# A Nanobody Interface on a DUF3846 Domain-Containing Protein

The surface that the nanobody covered on its target, a DUF3846 domain-containing protein, lay mainly along one helix, acidic at its start and largely hydrophobic further on. A neighbouring loop and a small part of a strand bordered it. All structures were computed rather than measured, so every effect on binding is a prediction.

Target sequence: MKGLVFDTENRMQFKDFGEPLLDSLQKEVGGYIEVVHPKYLPEGLCMVVDDEGRLKGSAINNIASVLYGTPEHGQPIVGNAVILREGFVAGERDFVSLTEDDETGLILMLFALGISIKDESEAE

Starting nanobody: EVQLVESGGGLVQAGGSLRLFCAASGFTFSDYFMSWLRQAPGKRREWVALISNEGRTNYADSVKDRFTISRDNAKNTVSLQMNSLKPEDTAIYFCARINLDLLPYPGKPFDYWGQGTQVTVSS

Residues were numbered sequentially along each chain, without an antibody numbering scheme. Each mutant was made from, and compared with, the best design so far, called the incumbent. All mutations were in the binder.

## CDR3 and its neighbours along the helix

The first mutant, Y105K, exchanged an aromatic CDR3 residue for a flexible, positively charged one. The starting design could not be placed reliably on the target, so the tyrosine had no assignable contacts. For Y105K, the model expected binding to rise, and the mutant became the incumbent. The lysine had no consistent partner on the target, which left the gain unexplained.

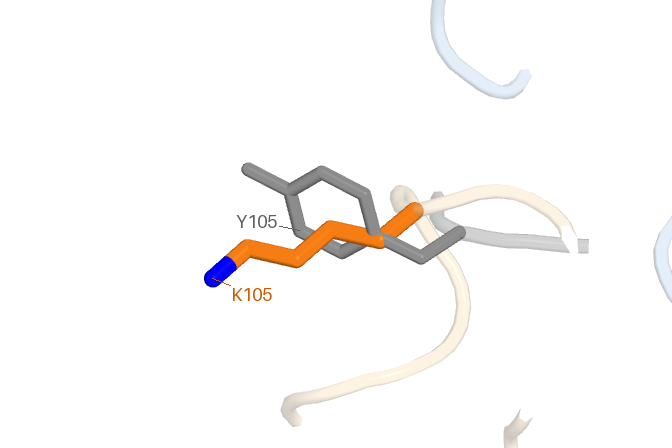
Y105K, with the old side chain in gray and the new in orange; target residues, blue in these close-ups, are here too distant to be drawn. In every panel, a dashed line is a polar contact in that particular model; the text counts only contacts that most of the models share.

P106L and F110Y were combined in CDR3. The proline had grazed target E43, R85 and D102, while the phenylalanine had rested on target L108. After these mutations, the binder was predicted to show a loss in affinity relative to the incumbent. Its position on the target became uncertain, and the effects of the two changes could not be separated.

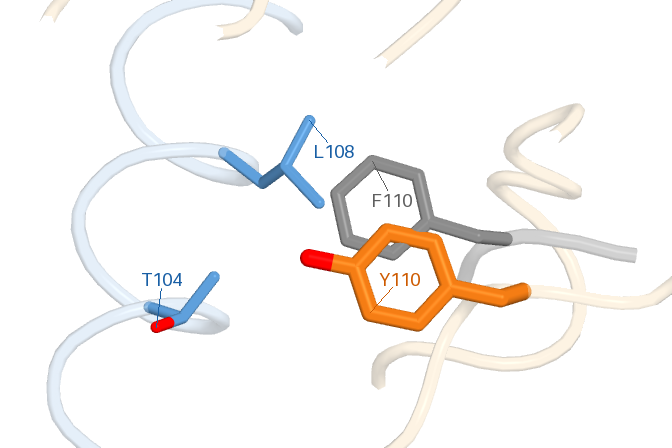
F110Y beside target T104 and L108.

F33L in CDR1 and F110Q in CDR3 removed aromatic rings that had lain against the target helix, the former at F111 and A112 and the latter at L108. With both in place, predicted affinity for the target decreased sharply. No dependable binding mode remained. Reduced cover of the hydrophobic face was a plausible cause, though neither mutation was tested alone.

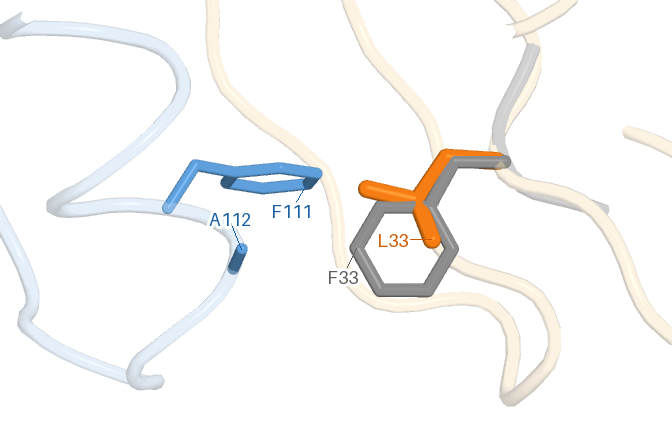
F33L, laid onto the earlier design's pose, with target F111 and A112.

G107E added an acidic side chain where a CDR3 glycine had brushed target D101. This variant matched the incumbent in computed affinity and was not carried forward. The glutamate made no lasting contact, so it probably had little opportunity to help or hinder.

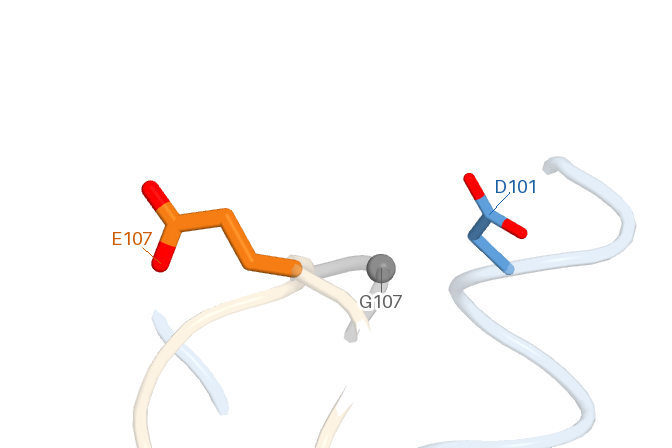
G107E near target D101.

L100I moved the branch point of a CDR3 side chain that had only just reached target A112. Once this mutation was made, the binder was expected to grip the target more loosely than the incumbent did. The model no longer settled on a complex, a result that so marginal a contact did not readily explain.

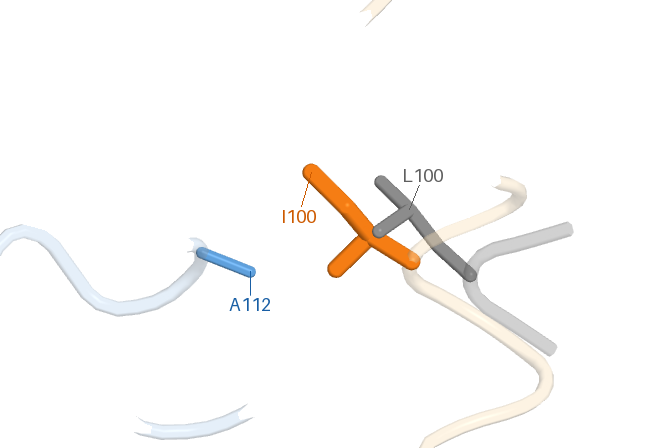
L100I near target A112.

I51F in CDR2 was paired with P104V in CDR3. The isoleucine had skimmed target F111, whereas the proline had leaned on target M109 and shared a backbone hydrogen bond with target E43. For this pair, the model expected binding to fall steeply. The mutant had no reliable placement. Added bulk in CDR2 or an altered CDR3 backbone preference could have been responsible.

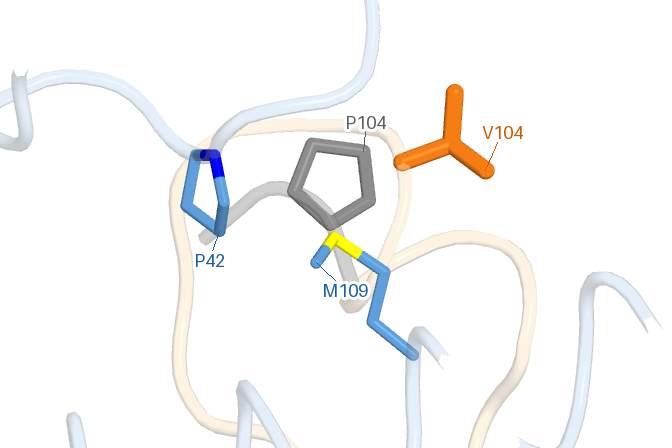
P104V with target P42 and M109.

L103S put a small polar residue in place of a CDR3 leucine that had nestled against target L108 and M109. After L103S, the binder showed a large predicted loss in affinity. Its bound position could no longer be established. This single change suggested that the site needed a substantial nonpolar surface, which serine could not supply.

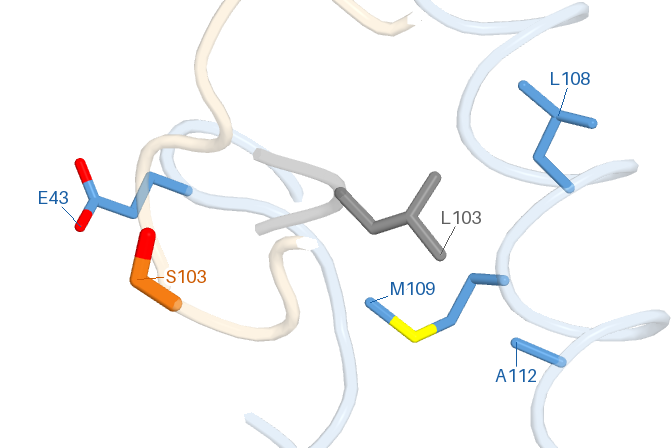
L103S, laid onto the earlier design's pose, with target E43, L108, M109 and A112.

## CDR3 between the target's loop and helix

P104K and P106S replaced two CDR3 prolines. The first had contacted target M109 and the backbone of target E43, and the second had lightly touched target E43, R85 and D102. With both mutations, predicted affinity increased, and this mutant became the incumbent.

Binder K104 kept the backbone hydrogen bond to target E43 and added one to the backbone of target K39, while binder S106 had no persistent contact. Elsewhere, binder L100 settled against target A112, and binder L103 against target G105. The reach of the lysine, or greater backbone freedom without the prolines, may have seated CDR3 better, but neither mutation could be credited alone.

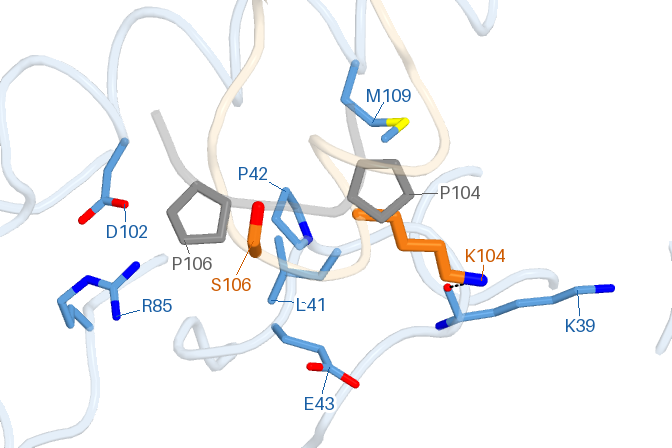
P104K and P106S with target K39, E43, R85, D102 and M109 among the surrounding residues.

F110Y was next made alone, adding a hydroxyl to a ring that now lay on target T104 and L108. The variant had lower computed affinity than the incumbent. Tyrosine retained the contact with target T104 but lost that with L108, suggesting that accommodating the polar group drew the ring away from its hydrophobic partner.

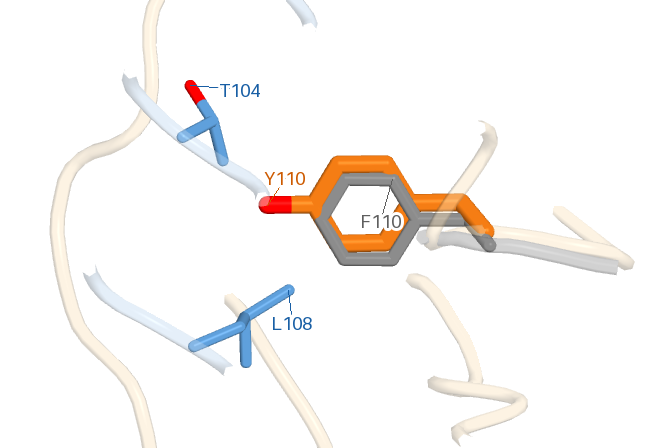
F110Y with target T104 and L108.

## CDR2 at the end of the helix

R56S shortened a CDR2 arginine that had donated a hydrogen bond to the backbone of target F111. Once R56S was made, the binder was predicted to hold the target far more loosely than the incumbent did. No well-defined complex emerged. Backbone carbonyls near the C-terminal end of a helix suit a positively charged donor, and serine probably lacked both the reach and the charge.

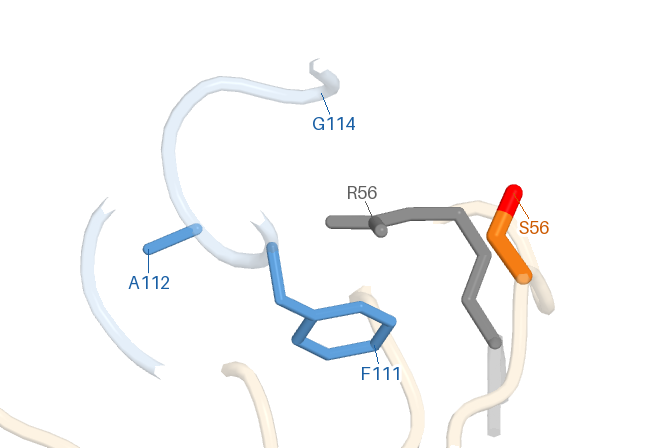
R56S with target F111, A112 and G114.

R56I replaced the same arginine, the partner of the target F111 backbone, with a branched hydrophobic residue. For R56I, the model expected binding to fall markedly. The placement was again unreliable. An isoleucine side chain cannot donate a hydrogen bond, and nonpolar bulk was apparently no substitute.

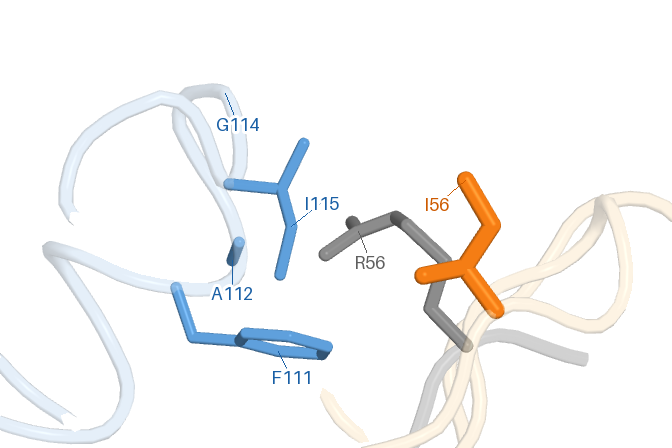
R56I with target F111, A112, G114 and I115.

## The hydrophobic face and its flanking loop

K104P and K105Y restored two starting residues. Binder K104 had hydrogen-bonded to the backbones of target K39 and E43, and binder K105 had grazed E43. After the double reversion, the binder was expected to lose affinity relative to the incumbent.

The proline kept the bond to target E43 and regained target M109, but the bond to target K39 disappeared. The tyrosine only brushed target E43. Binder K108 gained a contact with target D101, while binder R44, L100 and L103 lost their packing against target E100, A112 and G105, respectively. These losses offered a likely explanation, although the two mutations were not separated.

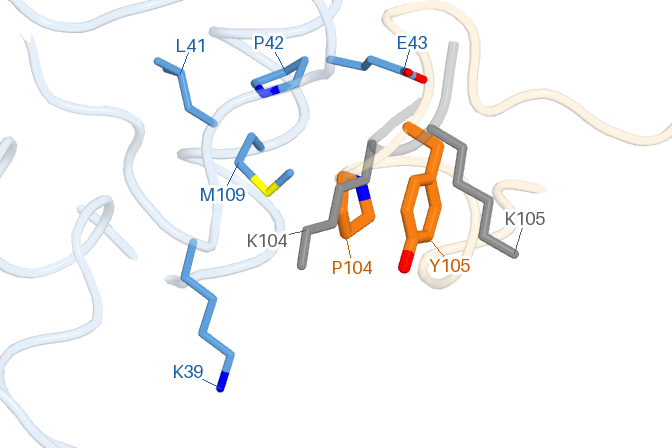
K104P and K105Y with target K39, L41, P42, E43 and M109.

F33M was combined with L103Y. The phenylalanine had covered target F111 and A112, and the leucine target G105, L108 and M109. With these mutations, predicted affinity stayed about level, and the incumbent was retained. Methionine preserved the CDR1 contacts, tyrosine traded target L108 for P42, and binder L100 gained target M109. Both positions thus seemed to accept another large, mostly nonpolar side chain, at least in combination.

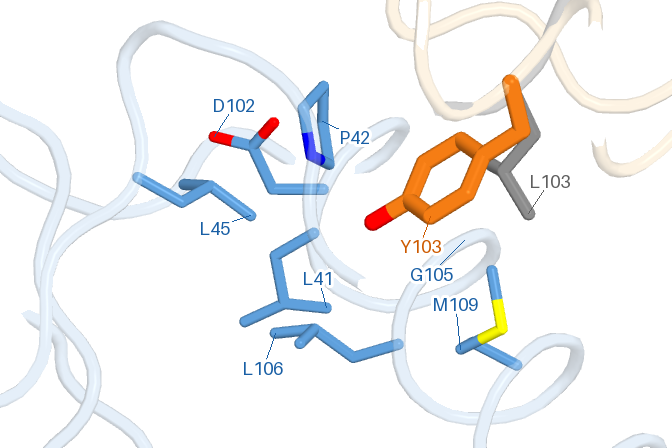
L103Y amid target residues including P42, G105 and M109.

I98L and L103Q altered two CDR3 residues that had both lain against target L108, the leucine also meeting target G105 and M109. This variant fell far below the incumbent in computed affinity. It could not be positioned with confidence. A polar amide on a hydrophobic patch would fit the earlier L103S result, but I98L may also have contributed.

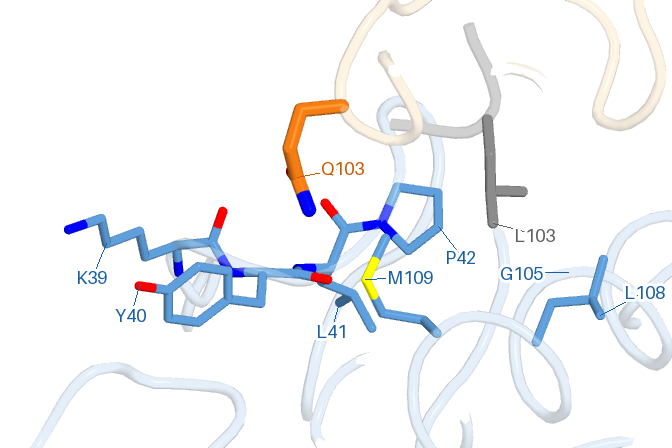
L103Q, laid onto the earlier design's pose, with target residues including P42, G105, L108 and M109.

I51Y and R56N changed two CDR2 residues at target F111, which the isoleucine had touched lightly and the arginine had hydrogen-bonded. Once both were made, the modelled grip on the target was much looser than the incumbent's. No trustworthy pose was found. The result agreed with a need for arginine at binder position 56, though crowding by the new aromatic ring remained possible.

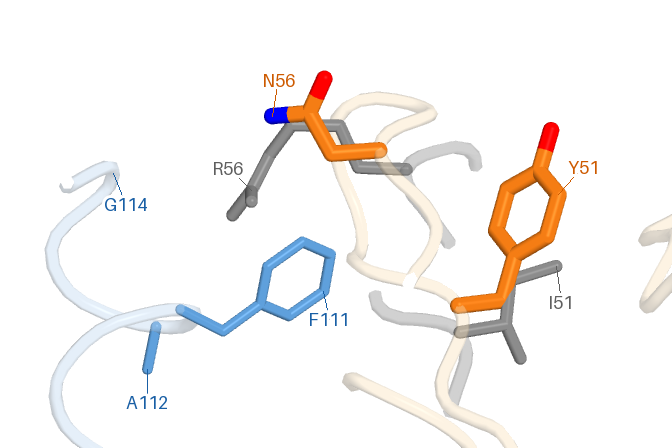
R56N and I51Y with target F111, A112 and G114.

L103I kept the size and hydrophobicity of the leucine that had spanned target G105, L108 and M109, but changed its shape. For L103I, the model expected binding to fall. Isoleucine still met target L108 and M109 but no longer G105. Branching nearer the backbone probably fitted less well, implying that hydrophobicity alone was insufficient.

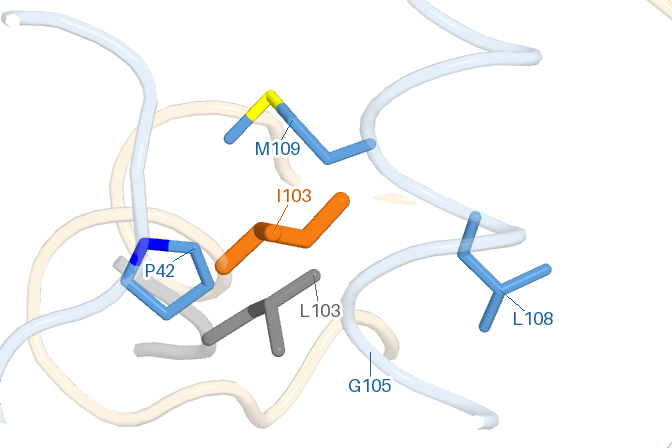
L103I with target P42, G105, L108 and M109.

## CDR3 at the acidic margin

K105Y was combined with P109E in CDR3. The lysine had made glancing contact with target E43, and the proline had sat against target T104 and L108. After these mutations, the binder showed a large predicted gain in affinity and became the incumbent.

The tyrosine now lay against target E43, and the glutamate kept contact with target L108, presumably through its methylene groups. Binder S106 came to rest on target D101 and D102 and hydrogen-bonded to D102, while binder L100 and L103 lost their packing against target A112 and G105, respectively. Removing the proline may have let CDR3 settle toward the acidic start of the helix. Tyrosine at binder position 105 had been on the losing side of earlier comparisons, so any benefit from it probably depended on the surrounding loop.

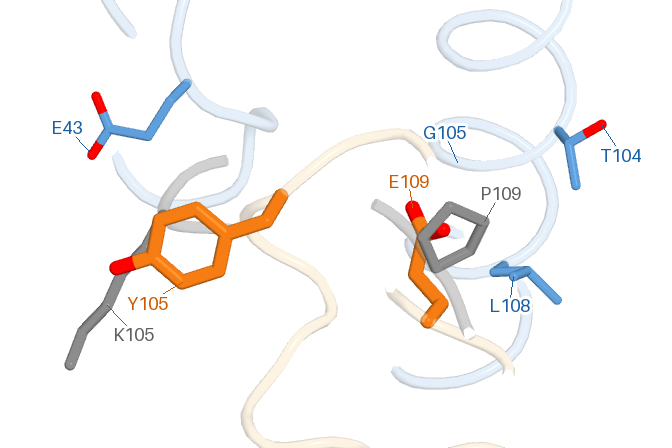
P109E and K105Y with target E43, T104, G105 and L108.

I51L and E109H replaced an isoleucine at the fringe of target F111 and the glutamate lying on target L108. With this pair, predicted affinity decreased, and the incumbent stood. The leucine remained peripheral, while the histidine met target D101, G105 and L108. Binder R56 gained packing against target F111, and the backbone of binder G107 bonded to target D101. However, binder S106 lost its hold on target D101 and D102, which may have outweighed the additions.

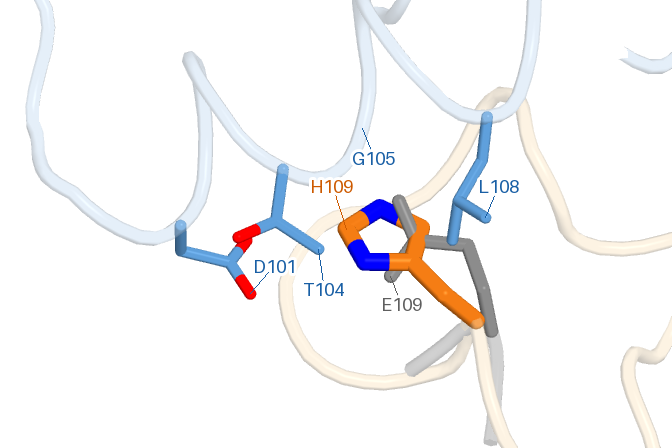
E109H with target D101, T104, G105 and L108.

## The interface as a whole

The best design overall was the one produced by K105Y and P109E. Because position 105 had returned to tyrosine, it differed from the start only by P104K, P106S and P109E. Its interface was modelled with confidence, and its predicted binding was far better than that of the starting nanobody.

Final nanobody: EVQLVESGGGLVQAGGSLRLFCAASGFTFSDYFMSWLRQAPGKRREWVALISNEGRTNYADSVKDRFTISRDNAKNTVSLQMNSLKPEDTAIYFCARINLDLLKYSGKEFDYWGQGTQVTVSS

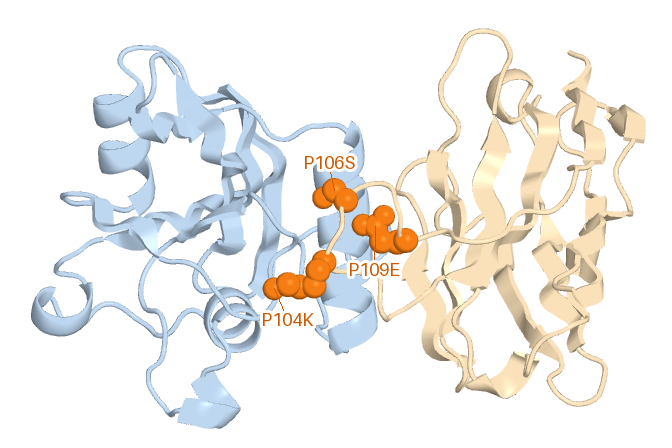
The final complex, with the target in pale blue, the binder in pale orange and the side chains that differ from the start as orange spheres.

The predictions favoured a binder that covered the hydrophobic face of the helix with large nonpolar side chains. Binder F33 lay on target F111 and A112, binder L103 on target L108 and M109, and binder F110 on target T104 and L108. Methionine at 33 with tyrosine at 103 was an even exchange. Binder W47, L50, S52 and N58 extended this cover, and binder R44 formed salt bridges with target E100 and D101, but these positions were never varied.

Around that core, the predictions favoured polar anchors on the binder: arginine at 56 for the backbone of target F111, lysine at 104 for the backbone of target K39, and serine at 106 for target D102. The preferred CDR3 had shed its three prolines and paired Y105 with E109, although these gains came from combined mutations.

The changes to avoid, on the same predictions, were replacing binder R56, placing serine or isoleucine at 103, adding a hydroxyl to F110 and exchanging L100 for isoleucine. Glutamine at 103 or 110, histidine at 109 and aromatic residues at 51 were also suspect, though seen only alongside other mutations. Overall, the modelled target favoured closely fitted nonpolar packing along its helix, with hydrogen bonds at both ends and to the adjacent loop.